How does a nanobody grip a surface that mixes oily and charged groups? This site on the mammalian cancer-related nucleoside-triphosphatase is built from helices and loops, where aromatic rings and leucines lie among lysines, arginines and acids. A binder must cover the former without leaving the latter stripped of water and partners. All structures and binding effects described here are computed, not measured.

Target sequence: MARHVFLTGPPGVGKTTLIQKASEVLKSSGVPVDGFYTQEVRQGGRRIGFDVVTLSGLRGPLSRVGAGPPPGTWECRVGQYVVDLTSFEQLALPVLDAGVRSSPGPRVCVIDEVGKMELFSQPFVQAVRQTLAAPGTVVLGTIPVPKGKPLAFVEEIRSRADVQVFSVTKENRNHLLPDIVRCVQSGGK

Starting nanobody: DVQLVESGGGLVQAGGSLRLSCAASGFTIRKYVMYWGRQAPGKGREWVSGILAFDDNTAYASSVKGRFTISRDNAKNTLYLQMNNLKPEDTALYYCARHTIVGRRSEFYWGQGTQVTVSS

The two are predicted to dock like this:
Amino acid sequence: MARHVFLTGPPGVGKTTLIQKASEVLKSSGVPVDGFYTQEVRQGGRRIGFDVVTLSGLRGPLSRVGAGPPPGTWECRVGQYVVDLTSFEQLALPVLDAGVRSSPGPRVCVIDEVGKMELFSQPFVQAVRQTLAAPGTVVLGTIPVPKGKPLAFVEEIRSRADVQVFSVTKENRNHLLPDIVRCVQSGGK
Amino acid sequence: DVQLVESGGGLVQAGGSLRLSCAASGFTIRKYVMYWGRQAPGKGREWVSGILAFDDNTAYASSVKGRFTISRDNAKNTLYLQMNNLKPEDTALYYCARHTIVGRRSEFYWGQGTQVTVSS
């Protein structure tokens, strides 16, 4: 019986929008919803990176294109992006911890995304595992499409007996919302 | 008692190669995200490369991509950094690091480091 819901699909297909819509429906039914999204940052019509945005509205960088900070600073690089792990961890870890230890009854924790940039944070990997194991918590998250060299932690999530994965496409994205909400609601009970 | 012991540094001419080793004890290296970092004189610590737990997914600083290769040998519990086409700018104390799983901040266990000096 699935408990957690993850969306997968190509970048820009609408995964974050669909997670946001599902979150709104779940909030309106009285379920607490916490967590974070990743959102594109654009300048002059070009994507220059990503931010972490908590559901409470706190915002900070995840990554930026370009040369990044000068050499001699602790920042990793994934593809063309310089990743700010400190900012990511300061924003993401508290909302995952709050979801694990908070009030009685069912809760939804949004995790958008569990991907290569985020996986360079070992504390994040541990927090996600704890959240997936927490009683009463349903994760509503995103994972990258399985391409190239597999990400072991993503495949761990995908293989869990309590995880339902939805593959989002341009053709189905307008029809998935009821199924996603229903799956999340049934996982909470 | 987590310990990380680096070795393999030395003096090398520009264009040369070195292979650094980081012998780990007190934990299983496969289970952790592992890093190489470096510190040049008068500069802060610089991230060089990382390798994900449980798989071979890697990332590199742009200054070393295509020249350096991070790897590990899980049977020997050892992390490696193969450094090719070395440049004087690569001169630094090199150390490996393990991310800690405690707390809300990135914290690291660090080795003592091994000196790499690249002469022009």

Each mutant is compared with its parent, the best design up to that point.

## Mutant 1: T58W

Binder Thr58, in CDR2, hydrogen-bonds through its backbone to target Lys116. Would you expect T58W to improve, impair or maintain binding?

Result: It likely impairs binding greatly. No reliable bound structure emerges. A backbone bond needs no large side chain, and the indole probably lacks room.

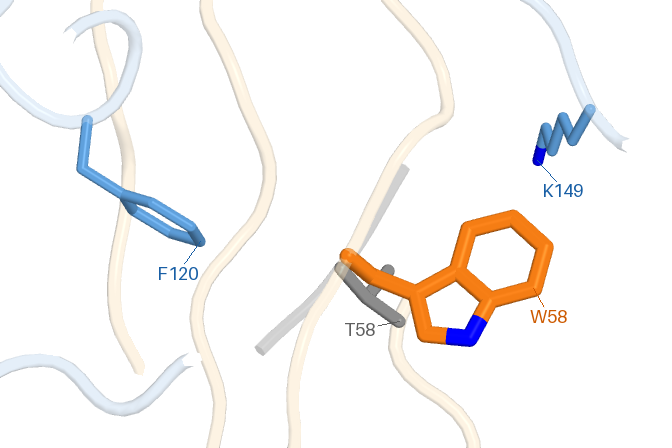
T58W is shown near target Phe120 and Lys149, with the old side chain gray, the new one orange and target residues blue. The close-ups each come from a single predicted structure, whose polar contacts are dashed; the description keeps to bonds found in a majority of the models.

## Mutant 2: L52I

Binder Leu52, in CDR2, rests against target Leu119 and Phe120. Can you tell whether L52I improves affinity?

Result: No, predicted affinity drops. Isoleucine reaches the same two residues, so the contacts do not explain the loss; branching nearer the backbone may fit less well.

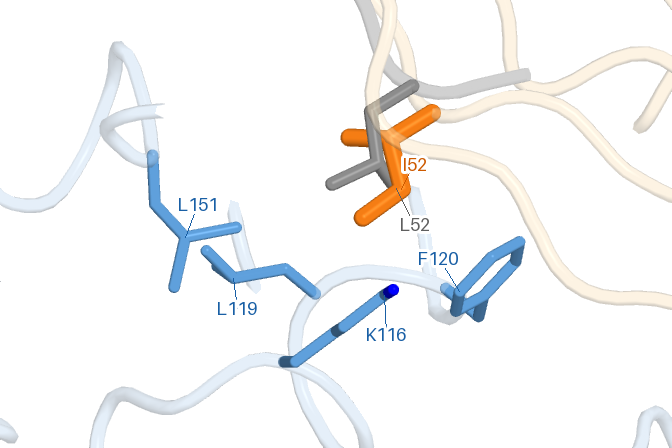
L52I is shown with target Lys116, Leu119, Phe120 and Leu151.

## Mutant 3: T58F

How does T58F, which puts a phenyl ring where the binder's backbone bonds to target Lys116, change affinity?

Result: It probably lowers it. The binding arrangement becomes uncertain, again suggesting too much bulk.

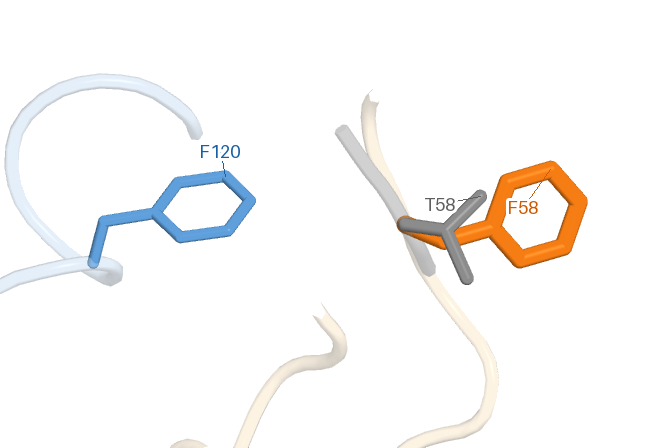
T58F appears beside target Phe120.

## Mutant 4: N57W

Binder Asn57, in CDR2, touches target Lys149 and Leu151 and hydrogen-bonds to the Pro150 backbone. Does N57W strengthen or weaken the complex?

Result: It is predicted to weaken it, with no dependable placement of the binder. Tryptophan presumably cannot reproduce the small amide's bond to this loop.

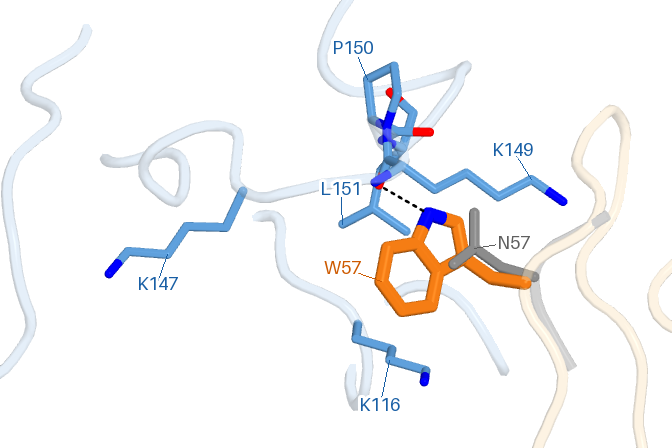
N57W is shown with target Lys149, Pro150, Leu151 and their neighbours.

## Mutant 5: L52V

L52V shortens the binder side chain lying on target Leu119 and Phe120. Should binding improve, suffer or hold?

Result: It likely suffers badly, and no convincing complex is found. Valine may be too short to cover the hydrophobic pair.

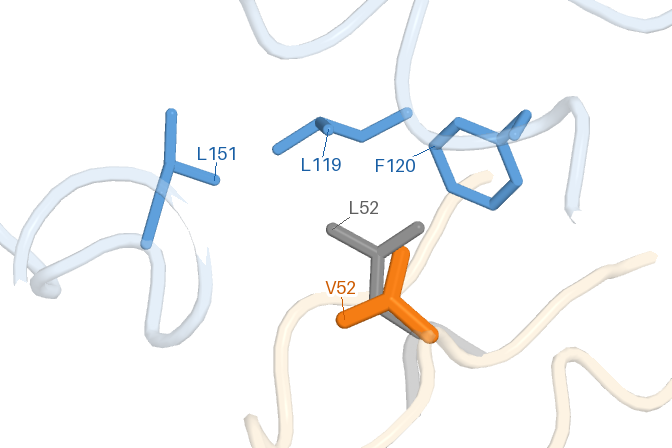
L52V is overlaid on the parent's pose near target Leu119, Phe120 and Leu151.

## Mutant 6: T58M

T58M places a long, flexible side chain at the binder's backbone link to target Lys116. Could you say whether affinity improves?

Result: No, predicted affinity falls sharply. The binder cannot be placed with confidence, so flexibility apparently does not make up for length.

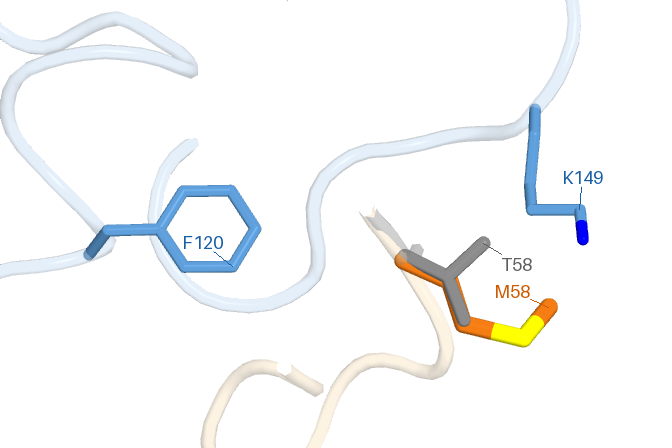
T58M is overlaid on the parent's pose near target Phe120 and Lys149.

## Mutant 7: R104Q

Binder Arg104, in CDR3, touches target Pro94 and forms a salt bridge with Asp97, but lies near the target's positive Arg101. How does R104Q change affinity?

Result: It probably leaves it about unchanged, and Arg104 stays. Glutamine touches target Pro94 and Asp97, hydrogen-bonding to the latter. Relief from repulsion may offset the lost salt bridge.

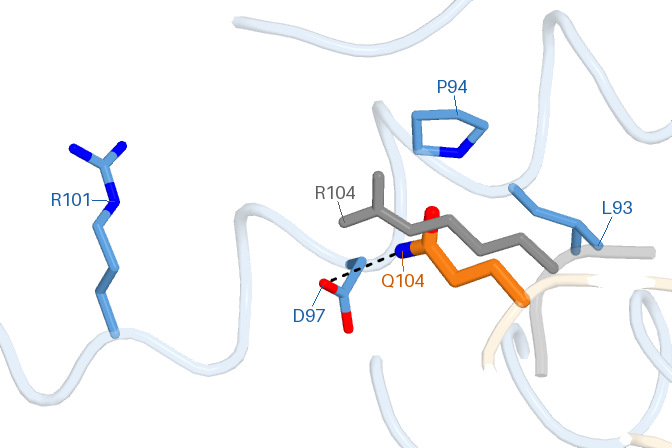
R104Q appears with target Leu93, Pro94, Asp97 and Arg101.

## Mutant 8: Y35V

Binder Tyr35, in CDR1, lies against target Trp74 and hydrogen-bonds to the Phe120 backbone. Does Y35V strengthen or weaken the complex?

Result: It weakens the modelled complex greatly, leaving its geometry uncertain. Without ring or hydroxyl, valine probably cannot bridge these two residues.

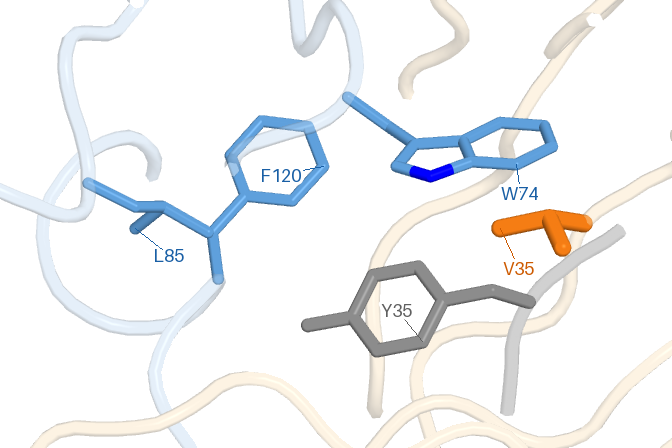
Y35V is shown with target Trp74, Leu85 and Phe120.

## Mutant 9: L52F

L52F offers target Leu119 and Phe120 an aromatic neighbour in place of leucine. Do you expect better, worse or similar binding?

Result: Binding is likely far worse, with no trustworthy bound structure. Hydrophobicity alone seems insufficient, and the ring may be too large.

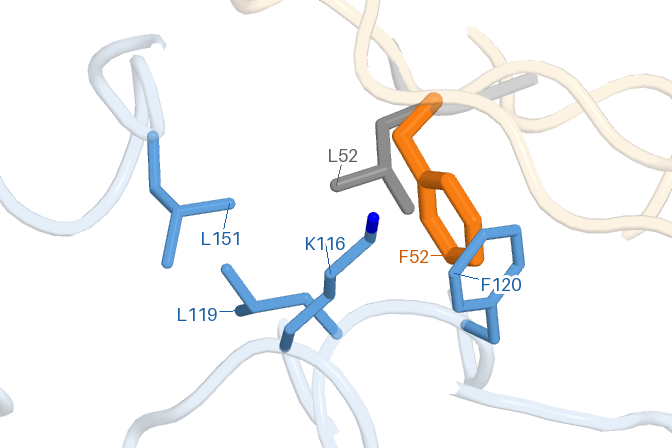
L52F is overlaid on the parent's pose near target Lys116, Leu119, Phe120 and Leu151.

## Mutant 10: T58A+F108L

Binder Thr58 makes its backbone bond to target Lys116, while Phe108, in CDR3, contacts target Trp74. Can you tell whether T58A+F108L improves affinity?

Result: Yes, predicted affinity improves, and this mutant becomes the parent. Ala58 and Leu108 retain those contacts. Binder Arg104 now also presses against target Asp97, although the hydrogen bonds from binder Tyr35 and Asp56 disappear, as does Ser62's contact with target Arg77. Smaller side chains may ease the fit, but neither substitution can be credited alone.

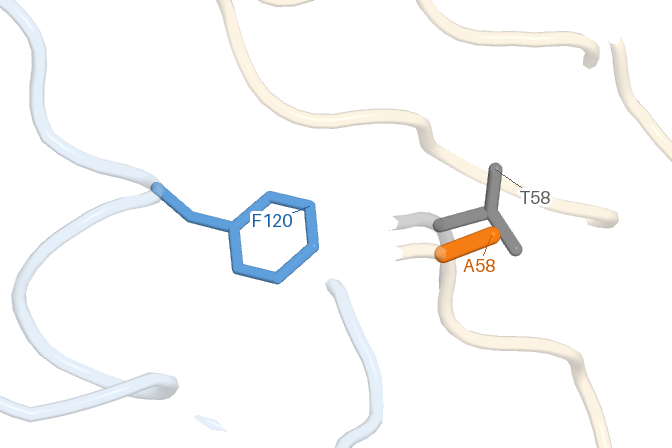
T58A appears beside target Phe120.

## Mutant 11: V33H+N57L

Binder Val33, in CDR1, touches target Phe120 and Gln122, with a backbone bond to the latter; Asn57 bonds to the target's Pro150 backbone. How does V33H+N57L change affinity?

Result: It probably lowers it steeply, and no reliable complex emerges. Histidine may crowd its neighbours, and leucine's side chain cannot hydrogen-bond; either or both could be responsible.

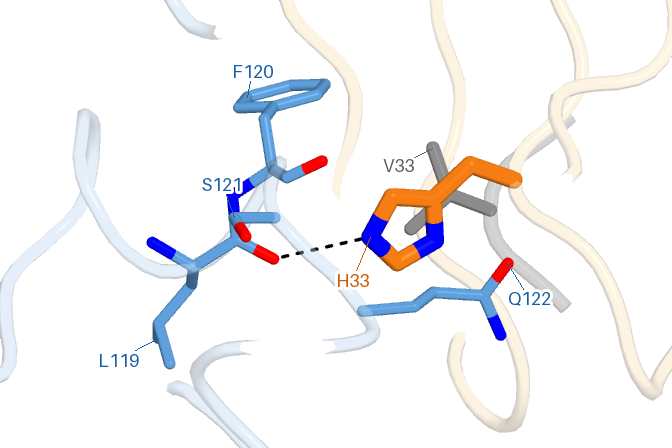
V33H is shown with target Leu119, Phe120, Ser121 and Gln122.

## Mutant 12: K31D

Binder Lys31, in CDR1, meets target Gln122 through a backbone hydrogen bond. Does the charge reversal K31D strengthen or weaken the complex?

Result: It is predicted to strengthen it and is carried forward. Asp31 keeps the bond, and binder Tyr35 regains its own. Binder Phe54 and Ile101 gain contact with target Arg129 and Gln126, respectively, while binder Arg45 loses its packing against target Trp74. The carboxylate has no direct partner, so the benefit may come from loop positioning or longer-range electrostatics.

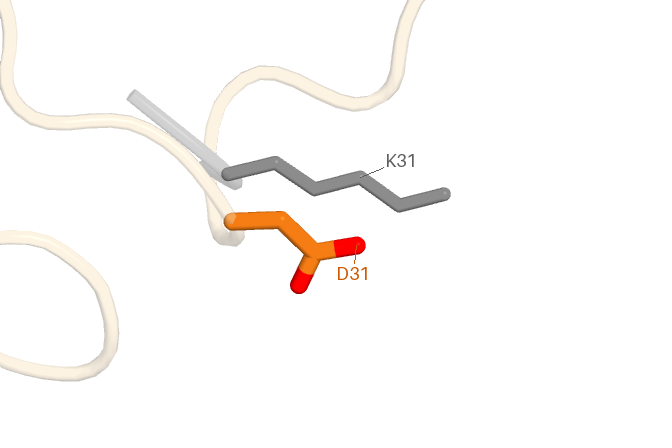
K31D is shown with no target residue close enough to draw.

## Mutant 13: D55P

Binder Asp55, in CDR2, touches target Ala152 and hydrogen-bonds to its backbone. Would D55P improve, impair or maintain binding?

Result: It likely impairs binding severely, and the binder's placement becomes doubtful. Proline's side chain cannot make that bond, and its ring may distort the loop.

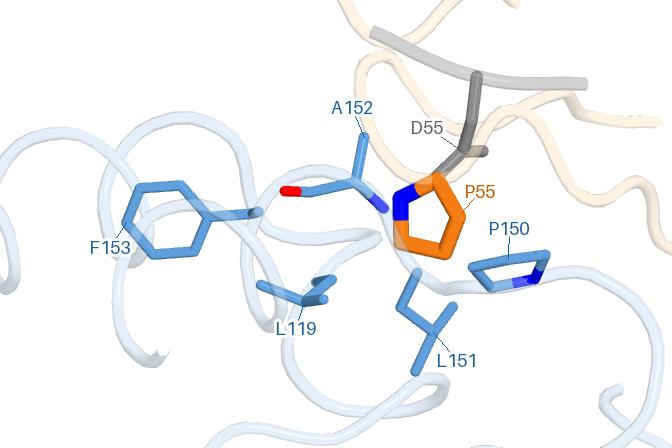
D55P is overlaid on the parent's pose near target Leu119 and Pro150 through Phe153.

## Mutant 14: L52Q

L52Q gives the binder an amide where leucine meets target Leu119 and Phe120. Could you say whether affinity improves?

Result: No, computed affinity drops steeply, without a convincing bound arrangement. Burying a polar group against this oily pair is probably costly.

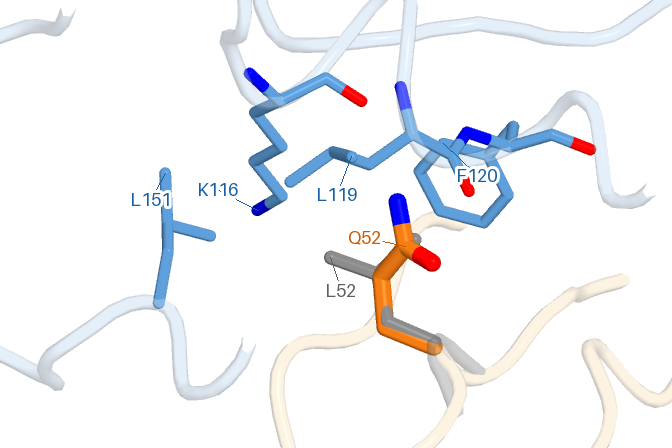
L52Q is overlaid on the parent's pose near target Lys116, Leu119, Phe120 and Leu151.

## Mutant 15: A58Y

The parent's Ala58 holds the backbone bond to target Lys116. How does A58Y change affinity?

Result: It probably lowers it greatly. The bond survives, but binder Phe54 loses touch with target Arg129. The bulky ring may displace CDR2.

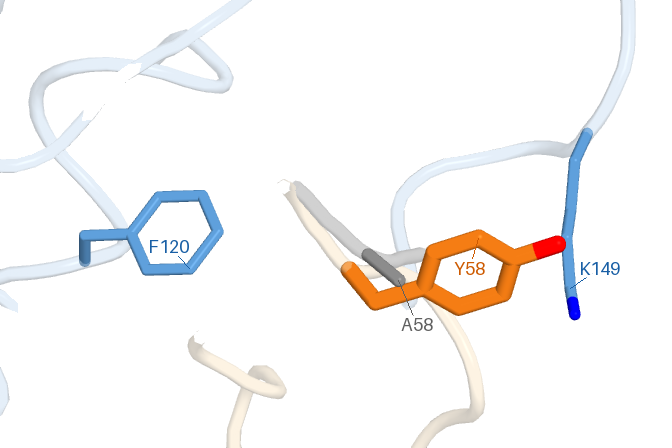
A58Y appears with target Phe120 and Lys149.

## Mutant 16: H99S

In the parent, CDR3's His99 touches target Gln122 and hydrogen-bonds to the Phe120 backbone. Does H99S strengthen or weaken the complex?

Result: It greatly strengthens the modelled complex and joins the parent. Ser99 only grazes target Gln122, and binder Ser106 loses contact with target Pro123, so the contacts do not explain the gain. Perhaps histidine costs more in crowding or desolvation than its bond repays.

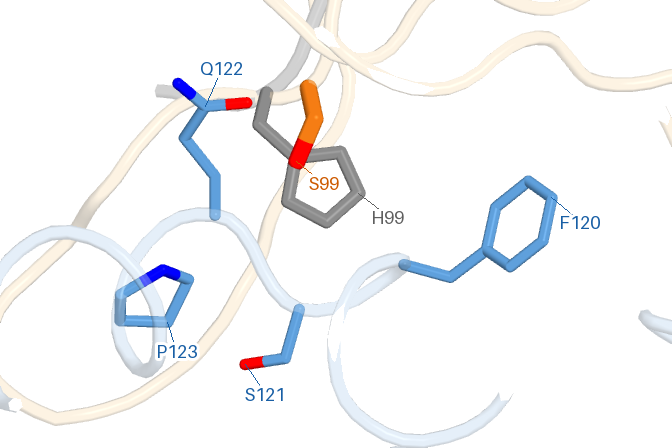
H99S is shown with target Phe120, Ser121, Gln122 and Pro123.

## Mutant 17: D56T

Binder Asp56, in CDR2, leans on target Lys149. Should D56T improve, impair or maintain binding?

Result: It likely maintains binding, and Asp56 stays. Thr56 makes a backbone hydrogen bond to the same lysine, apparently an even trade.

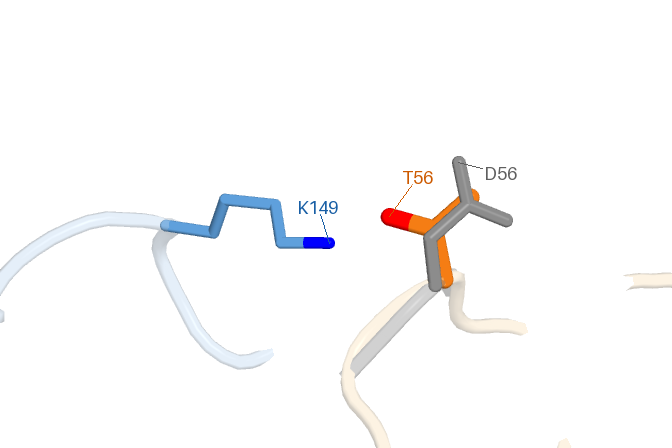
D56T appears beside target Lys149.

## Mutant 18: A58D

A58D adds a short acidic side chain where the binder's backbone bonds to target Lys116. Can you tell whether affinity improves?

Result: No, predicted affinity is about steady, and Ala58 stays. Asp58 keeps the bond, while binder Ala59 loses contact with target Val78. Size seems to matter more here than charge.

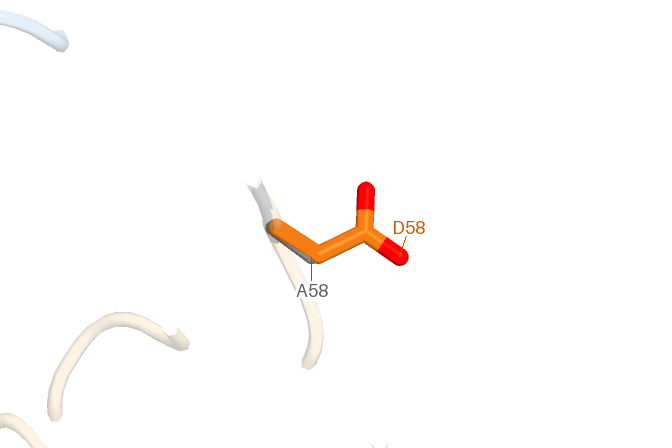
A58D is shown with no target residue near enough to draw.

## What the target wants

The best design carries K31D+T58A+H99S+F108L and is predicted to bind far better than the start, through a confidently modelled interface.

Final nanobody: DVQLVESGGGLVQAGGSLRLSCAASGFTIRDYVMYWGRQAPGKGREWVSGILAFDDNAAYASSVKGRFTISRDNAKNTLYLQMNNLKPEDTALYYCARSTIVGRRSELYWGQGTQVTVSS

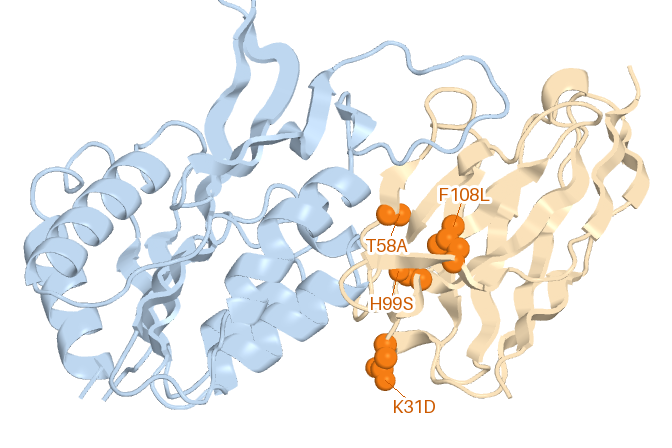
The final complex shows the target in pale blue, the binder in pale orange and the substituted side chains as orange spheres.

The predictions favor closely fitted coverage of target Leu119, Phe120 and Trp74. Binder Leu52 outperforms every replacement tried, and Tyr35 supplies both a ring and a hydrogen bond. Binder Val33 also covers Phe120, while Trp47, Leu108 and Trp110 gather around the target's tryptophan.

Around this core, they favor short polar side chains at binder positions 55 and 57, bonded to the target's backbone. Binder Phe54 adds contact with target Val125, Arg129 and Phe153, and Ser106 bonds to target Glu89. In the binder, aspartate is preferred to lysine at 31 and serine to histidine at 99. Position 58 suits a small residue, 56 accepts aspartate or threonine, and 104 accepts arginine or glutamine.

The predictions argue against long or aromatic side chains at 58, reshaping Leu52 or making it polar, valine at 35, proline at 55 and tryptophan at 57.